A glutamate on a surface helix is the most distinctive residue of this site, flanked by leucines, a small alanine and two loops rich in acidic residues. The target is an oxidoreductase probably involved in sulfite reduction, and the binder is a 119-residue nanobody. All structures and outcomes here are computed, and none has been tested in the laboratory.

Target sequence: MPEVITKDGAIKQDSWVVVSRPEDGESLNMPEQPALIPADLWLAGKEHFEGRDDIGVWFDSHDEPEILEGLVNELPLIAVNFPKFADGRGYSIARLLRERFGYENELRAIGDVLLDQLQFMKRCGFDSYALREDKDASKAARALNFFSQGYQAATDTDVPLFRRRAS

Starting nanobody: QWQLVESGGGLVQAGGSLRLSCTASGFTVSLYAMGWYRQTAGNEREWVAFIAPLNTPFYADSVKGRFTISRDNAKNTVYLQMNSLKPEDTAVYYCAAKTVIRTIFTKYWGQGTPVTVSS

Here is the predicted structure of the unmutated complex.
């Protein structure tokens, strides 16, 4: 039962299950719970999944999110897998989903997700984060709240930062 | 320009087997979800089986365990191996390709190949 951190710093548990990509030629094994399946398999099997509102998709770092252009908002949850914390391709996927394809529902980072990445992931458009099992969700929630609540106060003690960018 | 041509249908007795083929021209089958529908007179087309680009198959409950979908990329062809056929499998079988073009989910259809299973 994985813990999920929201962008507002709350900790929740939900029933979403990440379904691994089947081996070549093997069938997709669907759980009873809400499921995140590989995005290309959702596209291929759309008619098979009709009538369920608890199917979402996940993209691996090398996947092309363009295959879902025009369809993204049919999905209640899209996840992006980070196979290693240093892999930057997941950020590009998230930005495409939000900025080019207009995805409006929940976007989740999964896989090798670390505490010090959460604020950058938030800026890239992620709404929630599934940490590696060995990470403390309470520390992650506090880290997100520190950046959102305390950062502005610290930078304003010397010089107003809001002044400029008009430009 | 895209064409799908089905073949391999015919008359077979219950318990028998048939192999349907669907050869594509104008596009590469390995890039798309490919599948089969079937239709009896007076009814809507029924989804039968699909194979994803990375060979993950999907089957309707009524055919699971009896039918096998496969793909030969060198021949640009998709197959439906139908074993243990029942009279209820009698239908016109249509090959289909699924794609998204300009944000529209689109299905392309073949002309169909008839299958009759006698009791």
């Amino acid at each position: 039962m994985p813990e999920v951190i929201t962008k507002d710093g709350a900790i929740k548990q939900d029933s979403w299950v990440v379904v691994s990509r089947p081996e070549d030629g093997e069938s997709l094994n669907m759980p009873e719970q809400p499921a995140l399946i590989p995005a290309d398999l959702w596209l291929a099997g759309k008619e098979h999944f009709e009538g369920r509102d608890d199917i979402g998709v996940w993209f691996d770092s090398h996947d092309e999110p363009e295959i879902l252009e025009g369809l993204v908002n049919e999905l209640p949850l899209i996840a992006v897998n980070f196979p290693k914390f240093a892999d930057g391709r997941g950020y590009s996927i998230a930005r495409l989903l939000r900025e080019r394809f207009g995805y409006e529902n929940e976007l989740r980072a999964i896989g090798d997700v670390l505490l010090d990445q959460l604020q950058f992931m938030k800026r890239c458009g992620f709404d929630s984060y599934a940490l590696r099992e060995d990470k403390d969700a309470s520390k992650a929630a506090r880290a997100l709240n520190f950046f959102s609540q305390g950062y502005q106060a610290a930078t304003d003690t010397d010089v107003p930062l809001f002044r400029r960018r008009a430009s | 320009q895209w064409q799908l041509v089905e073949s391999g249908g015919g008359l077979v007795q219950a318990g028998g087997s048939l192999r349907l083929s669907c050869t594509a021209s104008g596009f590469t089958v390995s890039l798309y979800a490919m599948g089969w529908y079937r239709q009896t007179a007076g009814n809507e087309r029924e989804w039968v089986a699909f194979i994803a680009p990375l060979n993950t198959p999907f089957y309707a409950d009524s055919v699971k365990g009896r039918f096998t979908i496969s793909r030969d990329n060198a021949k640009n062809t998709v197959y439906l191996q139908m074993n243990s056929l029942k009279p209820e499998d009698t239908a016109v079988y249509y090959c289909a390709a699924k794609t998204v073009i300009r944000t529209i989910f689109t299905k392309y259809w073949g002309q169909g190949t008839p299958v009759t299973v006698s009791s």

Residues are numbered sequentially along each chain, not by an antibody scheme. At the start, the target's glutamate, Glu47, forms salt bridges with the nanobody's Lys98 and Lys107 in CDR3, and meets Tyr37 and Trp47 in its framework. Each mutant is made from, and compared with, the best design so far.

The first mutant changes leucine 54 to tryptophan and proline 57 to histidine, both in CDR2. Leu54 rests against the target's Arg21, while Pro57 grazes its loop from Gly25 to Ser27. The pair is expected to reduce affinity greatly. No reliable binding pose emerges, and the effects of the two replacements cannot be separated.

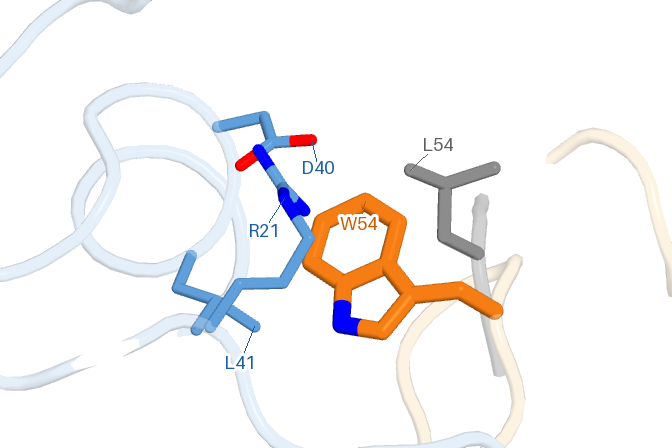
Leucine 54 to tryptophan near the target's Arg21, Asp40 and Leu41, with the old side chain gray, the new one orange and target residues blue. In every panel, a dashed line is a polar contact in that particular model; the discussion ignores those that don't recur across predictions.

Threonine 56 to tryptophan alters a CDR2 residue that lies against the target's Leu41. A large reduction in affinity is expected. The nanobody cannot be placed with confidence, perhaps because there is no room for an indole ring.

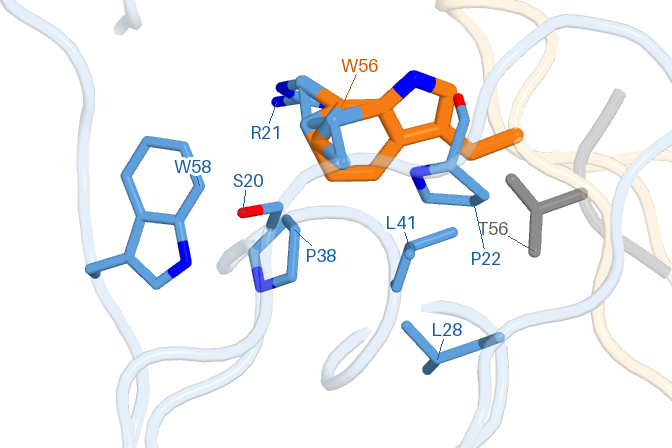
Threonine 56 to tryptophan, with the target's Pro22, Leu28 and Leu41.

Alanine 52 to glycine removes a CDR2 methyl group that only brushes the target's Leu41 and Ala44. This is expected to reduce affinity sharply, and the pose becomes uncertain. Such light contacts explain little, although glycine may make the loop too flexible.

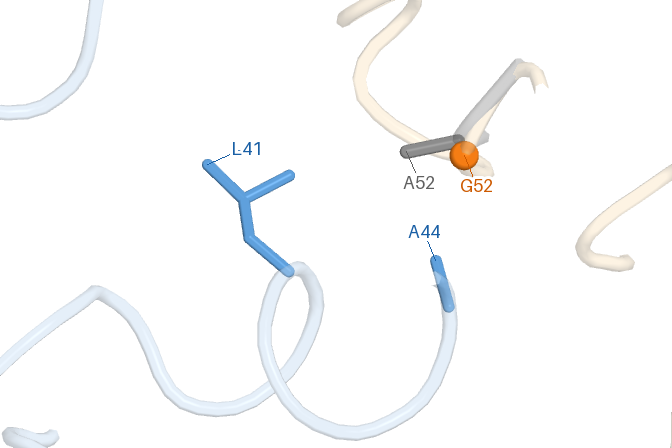
Alanine 52 to glycine, laid onto the earlier pose beside the target's Leu41 and Ala44.

In CDR3, lysine 98 to histidine replaces a side chain that pairs with the target's Glu47 and hydrogen-bonds to the backbone of its Ala44. The mutant is expected to reduce affinity and has no dependable pose. Histidine, shorter and mostly uncharged, probably cannot sustain both interactions.

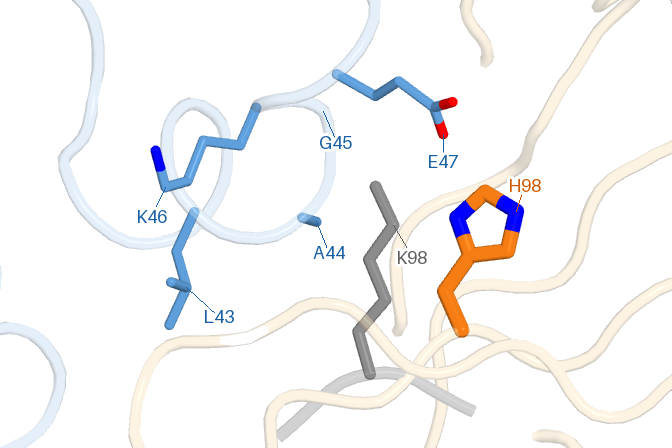
Lysine 98 to histidine, with the target's Ala44 and Glu47.

Alanine 33 to threonine enlarges a CDR1 residue that sits against the target's Ala44. The replacement is expected to enhance affinity and is carried forward. Thr33 keeps that contact, while the nanobody's Phe50 and Val100 now reach the target's Glu47 and Leu43, respectively, and its Asn55 gains a backbone hydrogen bond to the target's Gly25. A little extra volume may settle the surrounding interface.

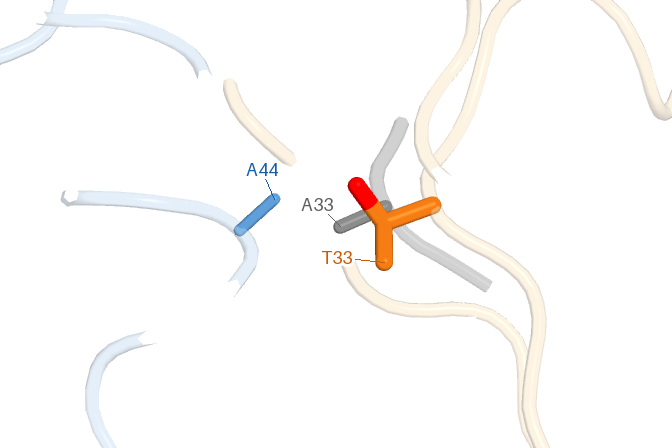
Alanine 33 to threonine beside the target's Ala44.

The next mutant combines threonine 56 to isoleucine with threonine 103 to glycine. Thr56 touches the target's Leu41, and Thr103, in CDR3, touches the target's Glu69 and Gly70. Together they are expected to enhance affinity greatly, and both are kept. Ile56 spans the target's Pro22 and Leu41, a nonpolar patch that should suit a hydrocarbon side chain. Gly103 makes a backbone-to-backbone hydrogen bond with Glu69, plausibly because the main chain can now come closer. The nanobody's Arg102 also reaches Glu69, and its Pro57 backbone bonds to the target's Ser27. Neither replacement can be credited alone.

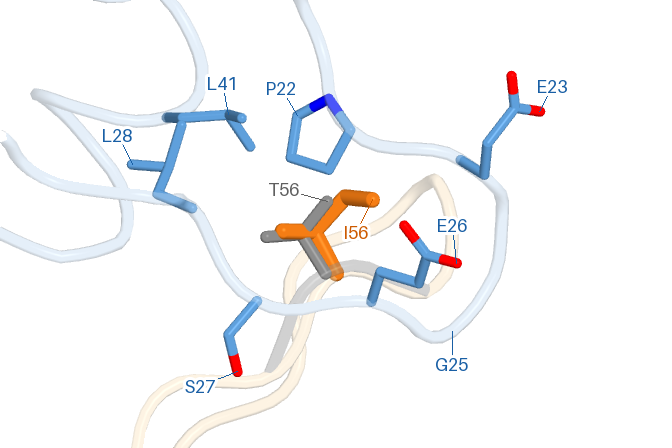
Threonine 56 to isoleucine, with the target's Pro22, Ser27 and Leu41.

Isoleucine 56 to leucine moves the branch point of the side chain that contacts the target's Pro22 and Leu41. Affinity is expected to be much reduced, and no clear pose is found. Since the two residues match in size and are similarly hydrophobic, shape seems to matter: isoleucine, like threonine, branches next to the backbone.

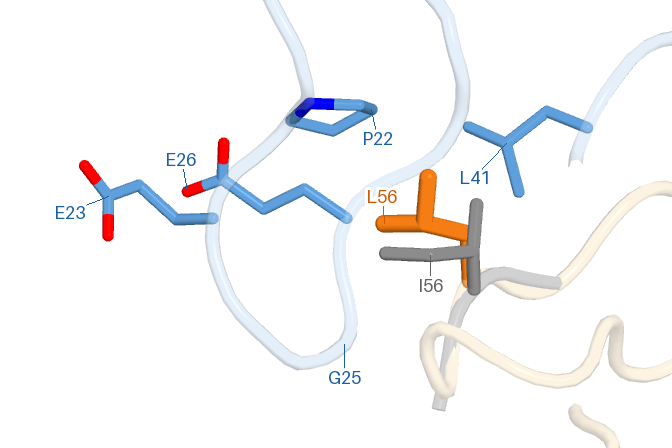
Isoleucine 56 to leucine, laid onto the earlier pose near the target's Pro22 and Leu41.

Phenylalanine 58 to leucine changes a CDR2 residue nestled among the target's Leu41, Gly45, His48 and Phe49. It is expected to reduce affinity substantially, leaving the pose in doubt. Leucine probably cannot cover this partly aromatic surface as a flat ring does.

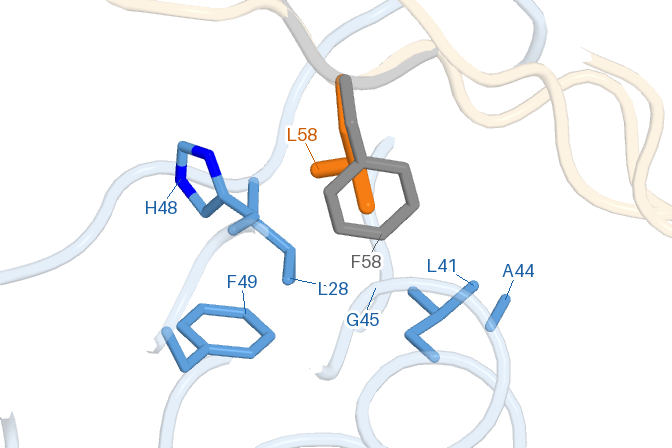
Phenylalanine 58 to leucine, laid onto the earlier pose among the target's Leu41, His48 and Phe49.

Glycine 103 to valine adds a side chain where the nanobody's backbone bonds to the target's Glu69. The expected result is greatly reduced affinity. Val103 touches the target's Glu69 and Gly70, as threonine did, but lacks the hydrogen bond. The nanobody's Pro57 also loses its bond to the target's Ser27, and its Arg102 and Phe105 leave the target's Glu69 and Lys46. A branched side chain here apparently holds the backbones apart.

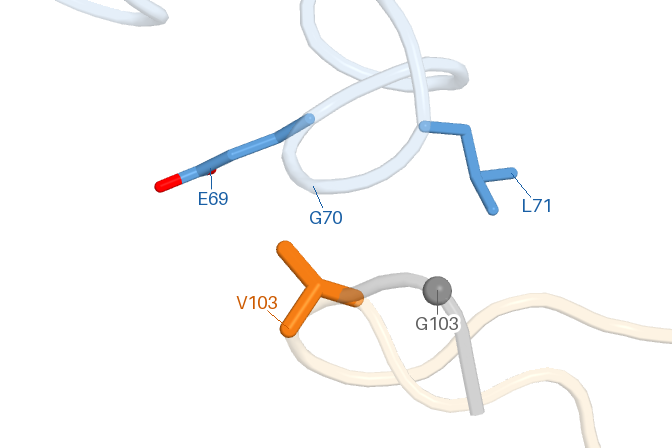
Glycine 103 to valine, with the target's Glu69, Gly70 and Leu71.

Threonine 33 to tyrosine returns to the position facing the target's Ala44. This mutant is expected to reduce affinity steeply and yields no trustworthy pose. The space against the helix seems to admit threonine but not a large ring.

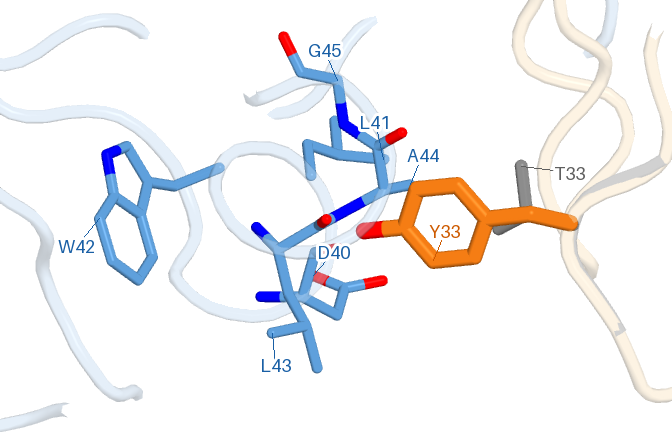
Threonine 33 to tyrosine, laid onto the earlier pose along the target's helix from Asp40 to Gly45.

Phenylalanine 50 to arginine, in CDR2, is paired with lysine 107 to asparagine. Both old residues meet the target's Glu47, the ring by packing and the lysine through a salt bridge. The combination is expected to reduce affinity strongly, with no settled pose. Moving a positive charge to another neighbor of Glu47 may not preserve the geometry, though either replacement could be responsible.

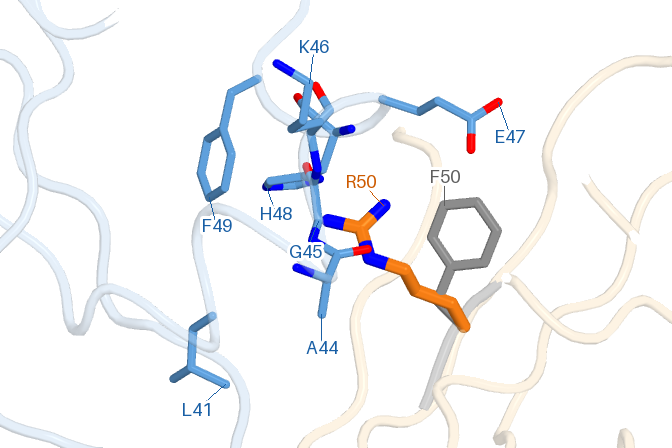
Phenylalanine 50 to arginine, laid onto the earlier pose near the target's Ala44, Glu47 and His48.

Another mutant joins phenylalanine 58 to tyrosine with lysine 98 to aspartate. Phe58 lies on the target's Leu41, Gly45, His48 and Phe49, and Lys98 engages the target's Ala44 and Glu47. Much reduced affinity is expected, and the pose is unreliable. Aspartate would likely repel Glu47, but the effect of the added hydroxyl is not isolated.

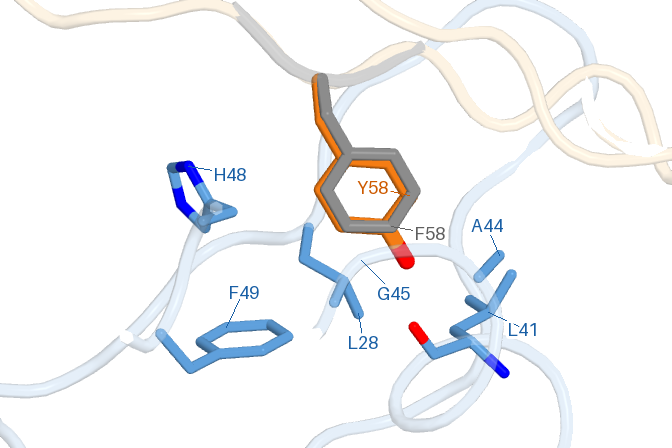
Phenylalanine 58 to tyrosine, laid onto the earlier pose among the target's Leu41, His48 and Phe49.

Asparagine 55 to glutamate alters a CDR2 residue that touches and hydrogen-bonds to the target's Asp24, and shares a backbone bond with its Gly25. The replacement is expected to reduce affinity greatly. Only the backbone bond survives, and the nanobody's Phe105 loses the target's Leu43. The likely cause is a negative charge facing Asp24 in place of a hydrogen bond donor.

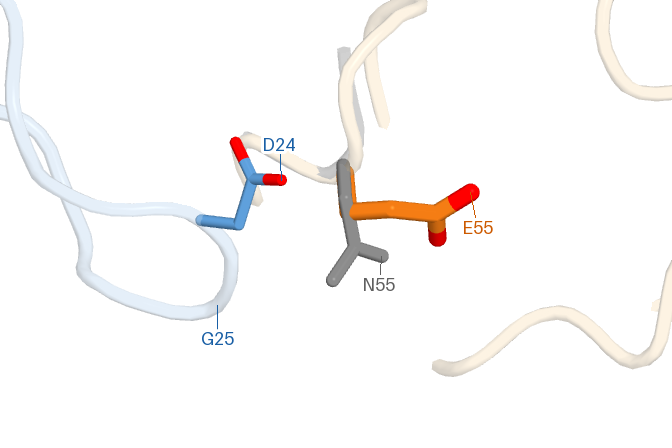
Asparagine 55 to glutamate, with the target's Asp24 and Gly25.

Proline 57 to arginine comes with valine 100 to leucine. Pro57 lies along the target's Gly25, Glu26 and Ser27, bonding to the serine, while Val100 in CDR3 contacts the target's Leu43. They are expected to reduce affinity sharply, and no convincing pose results. Either the loss of proline's rigidity or crowding by leucine might account for this.

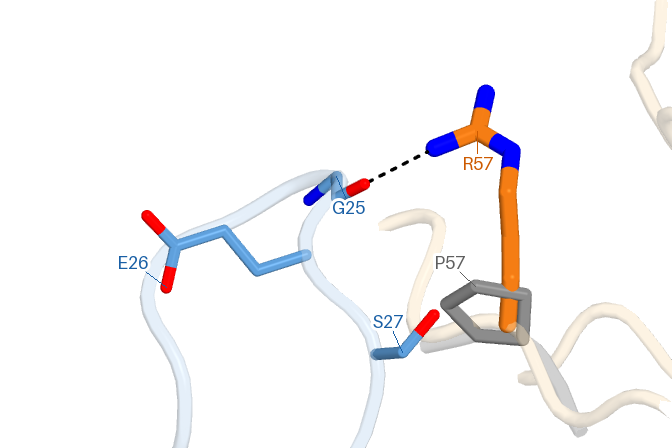
Proline 57 to arginine, with the target's Gly25, Glu26 and Ser27.

Leucine 54 to valine shortens a side chain that by now only skims the target's Arg21. It is expected to enhance affinity and is retained. Val54 lightly touches the target's Arg21, Asp24, Asp40 and Leu41, but no firm new contact explains the gain.

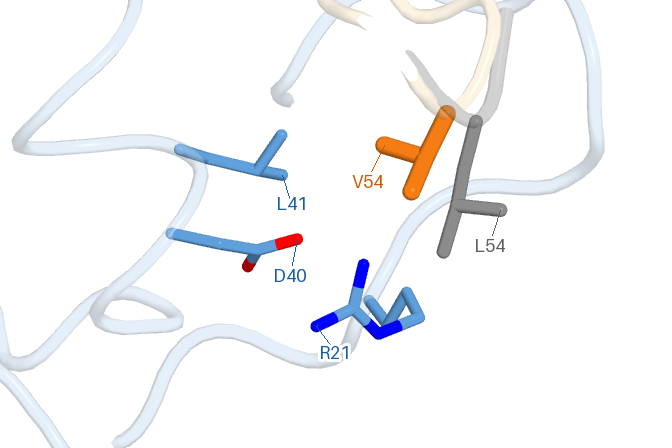
Leucine 54 to valine, with the target's Arg21, Asp40 and Leu41.

Alanine 52 to isoleucine is combined with asparagine 55 to tyrosine. Ala52 grazes the target's Leu41 and Ala44, and Asn55 bonds to the target's Asp24 and Gly25. A large reduction in affinity is expected, without a well-defined pose. Crowding at the helix, loss of the bond to Asp24, or both may contribute.

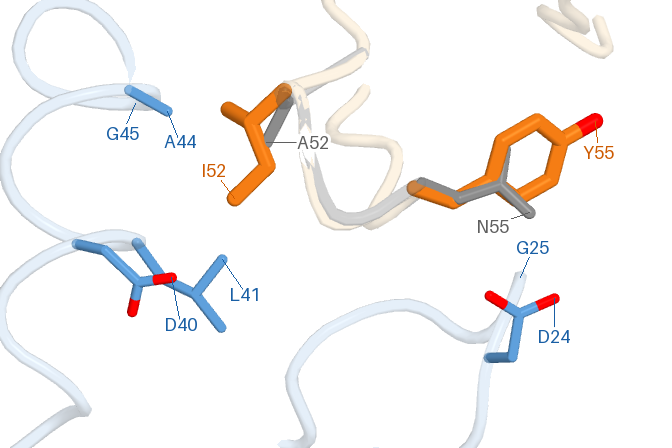
Asparagine 55 to tyrosine and alanine 52 to isoleucine, laid onto the earlier pose near the target's Asp24, Leu41 and Ala44.

Alanine 52 to valine and tyrosine 59 to isoleucine change two CDR2 residues in faint contact with the target, the first at Leu41 and Ala44, the second at Ser27 and His48. The pair is expected to reduce affinity greatly. Val52 presses on Ala44, while Ile59 makes no lasting contact. The nanobody's Thr33 and Phe58 lose the target's Ala44 and Leu28, and its Pro57 loses the bond to Ser27. Valine may displace Thr33 from the helix, although removing the tyrosine could also matter.

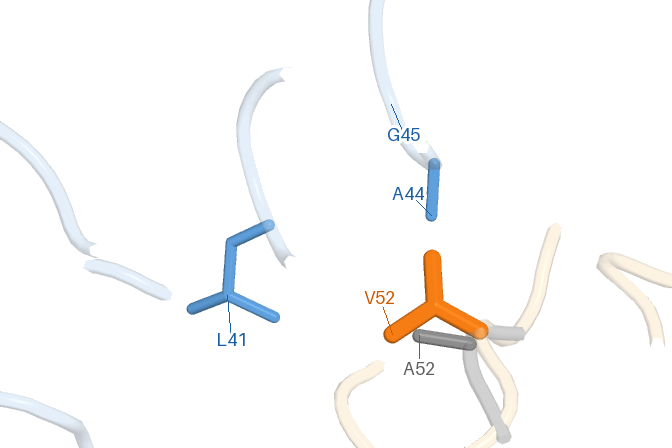
Alanine 52 to valine, with the target's Leu41, Ala44 and Gly45.

The best design overall carries alanine 33 to threonine, leucine 54 to valine, threonine 56 to isoleucine and threonine 103 to glycine. Its interface is confidently predicted, and the replacements together are expected to enhance affinity greatly over the start.

Final nanobody: QWQLVESGGGLVQAGGSLRLSCTASGFTVSLYTMGWYRQTAGNEREWVAFIAPVNIPFYADSVKGRFTISRDNAKNTVYLQMNSLKPEDTAVYYCAAKTVIRGIFTKYWGQGTPVTVSS

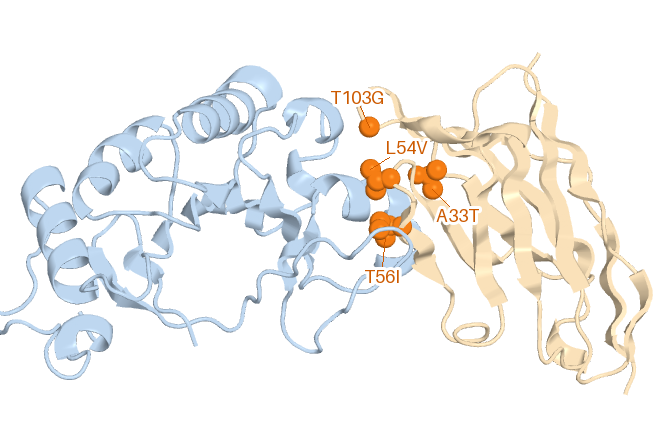
The final complex, with the target pale blue, the nanobody pale orange and the side chains that differ from the start as orange spheres.

The predictions favor a binder that surrounds the target's Glu47 with positive charge from Lys98 and Lys107 and with the aromatic rings of Tyr37, Trp47 and Phe50. For the nonpolar patch around the target's Leu41, they favor isoleucine at binder position 56 and phenylalanine at 58, with compact residues nearby: threonine at 33, alanine at 52 and valine at 54. The target's loops are held by hydrogen bonds from the binder's Asn55, Pro57 and Gly103, and by a salt bridge from its Arg102. The predictions argue against large rings at binder positions 33 and 56, leucine at 56 or 58, glycine at 52, histidine at 98, a branched side chain at 103, and negative charge facing the target's acidic residues.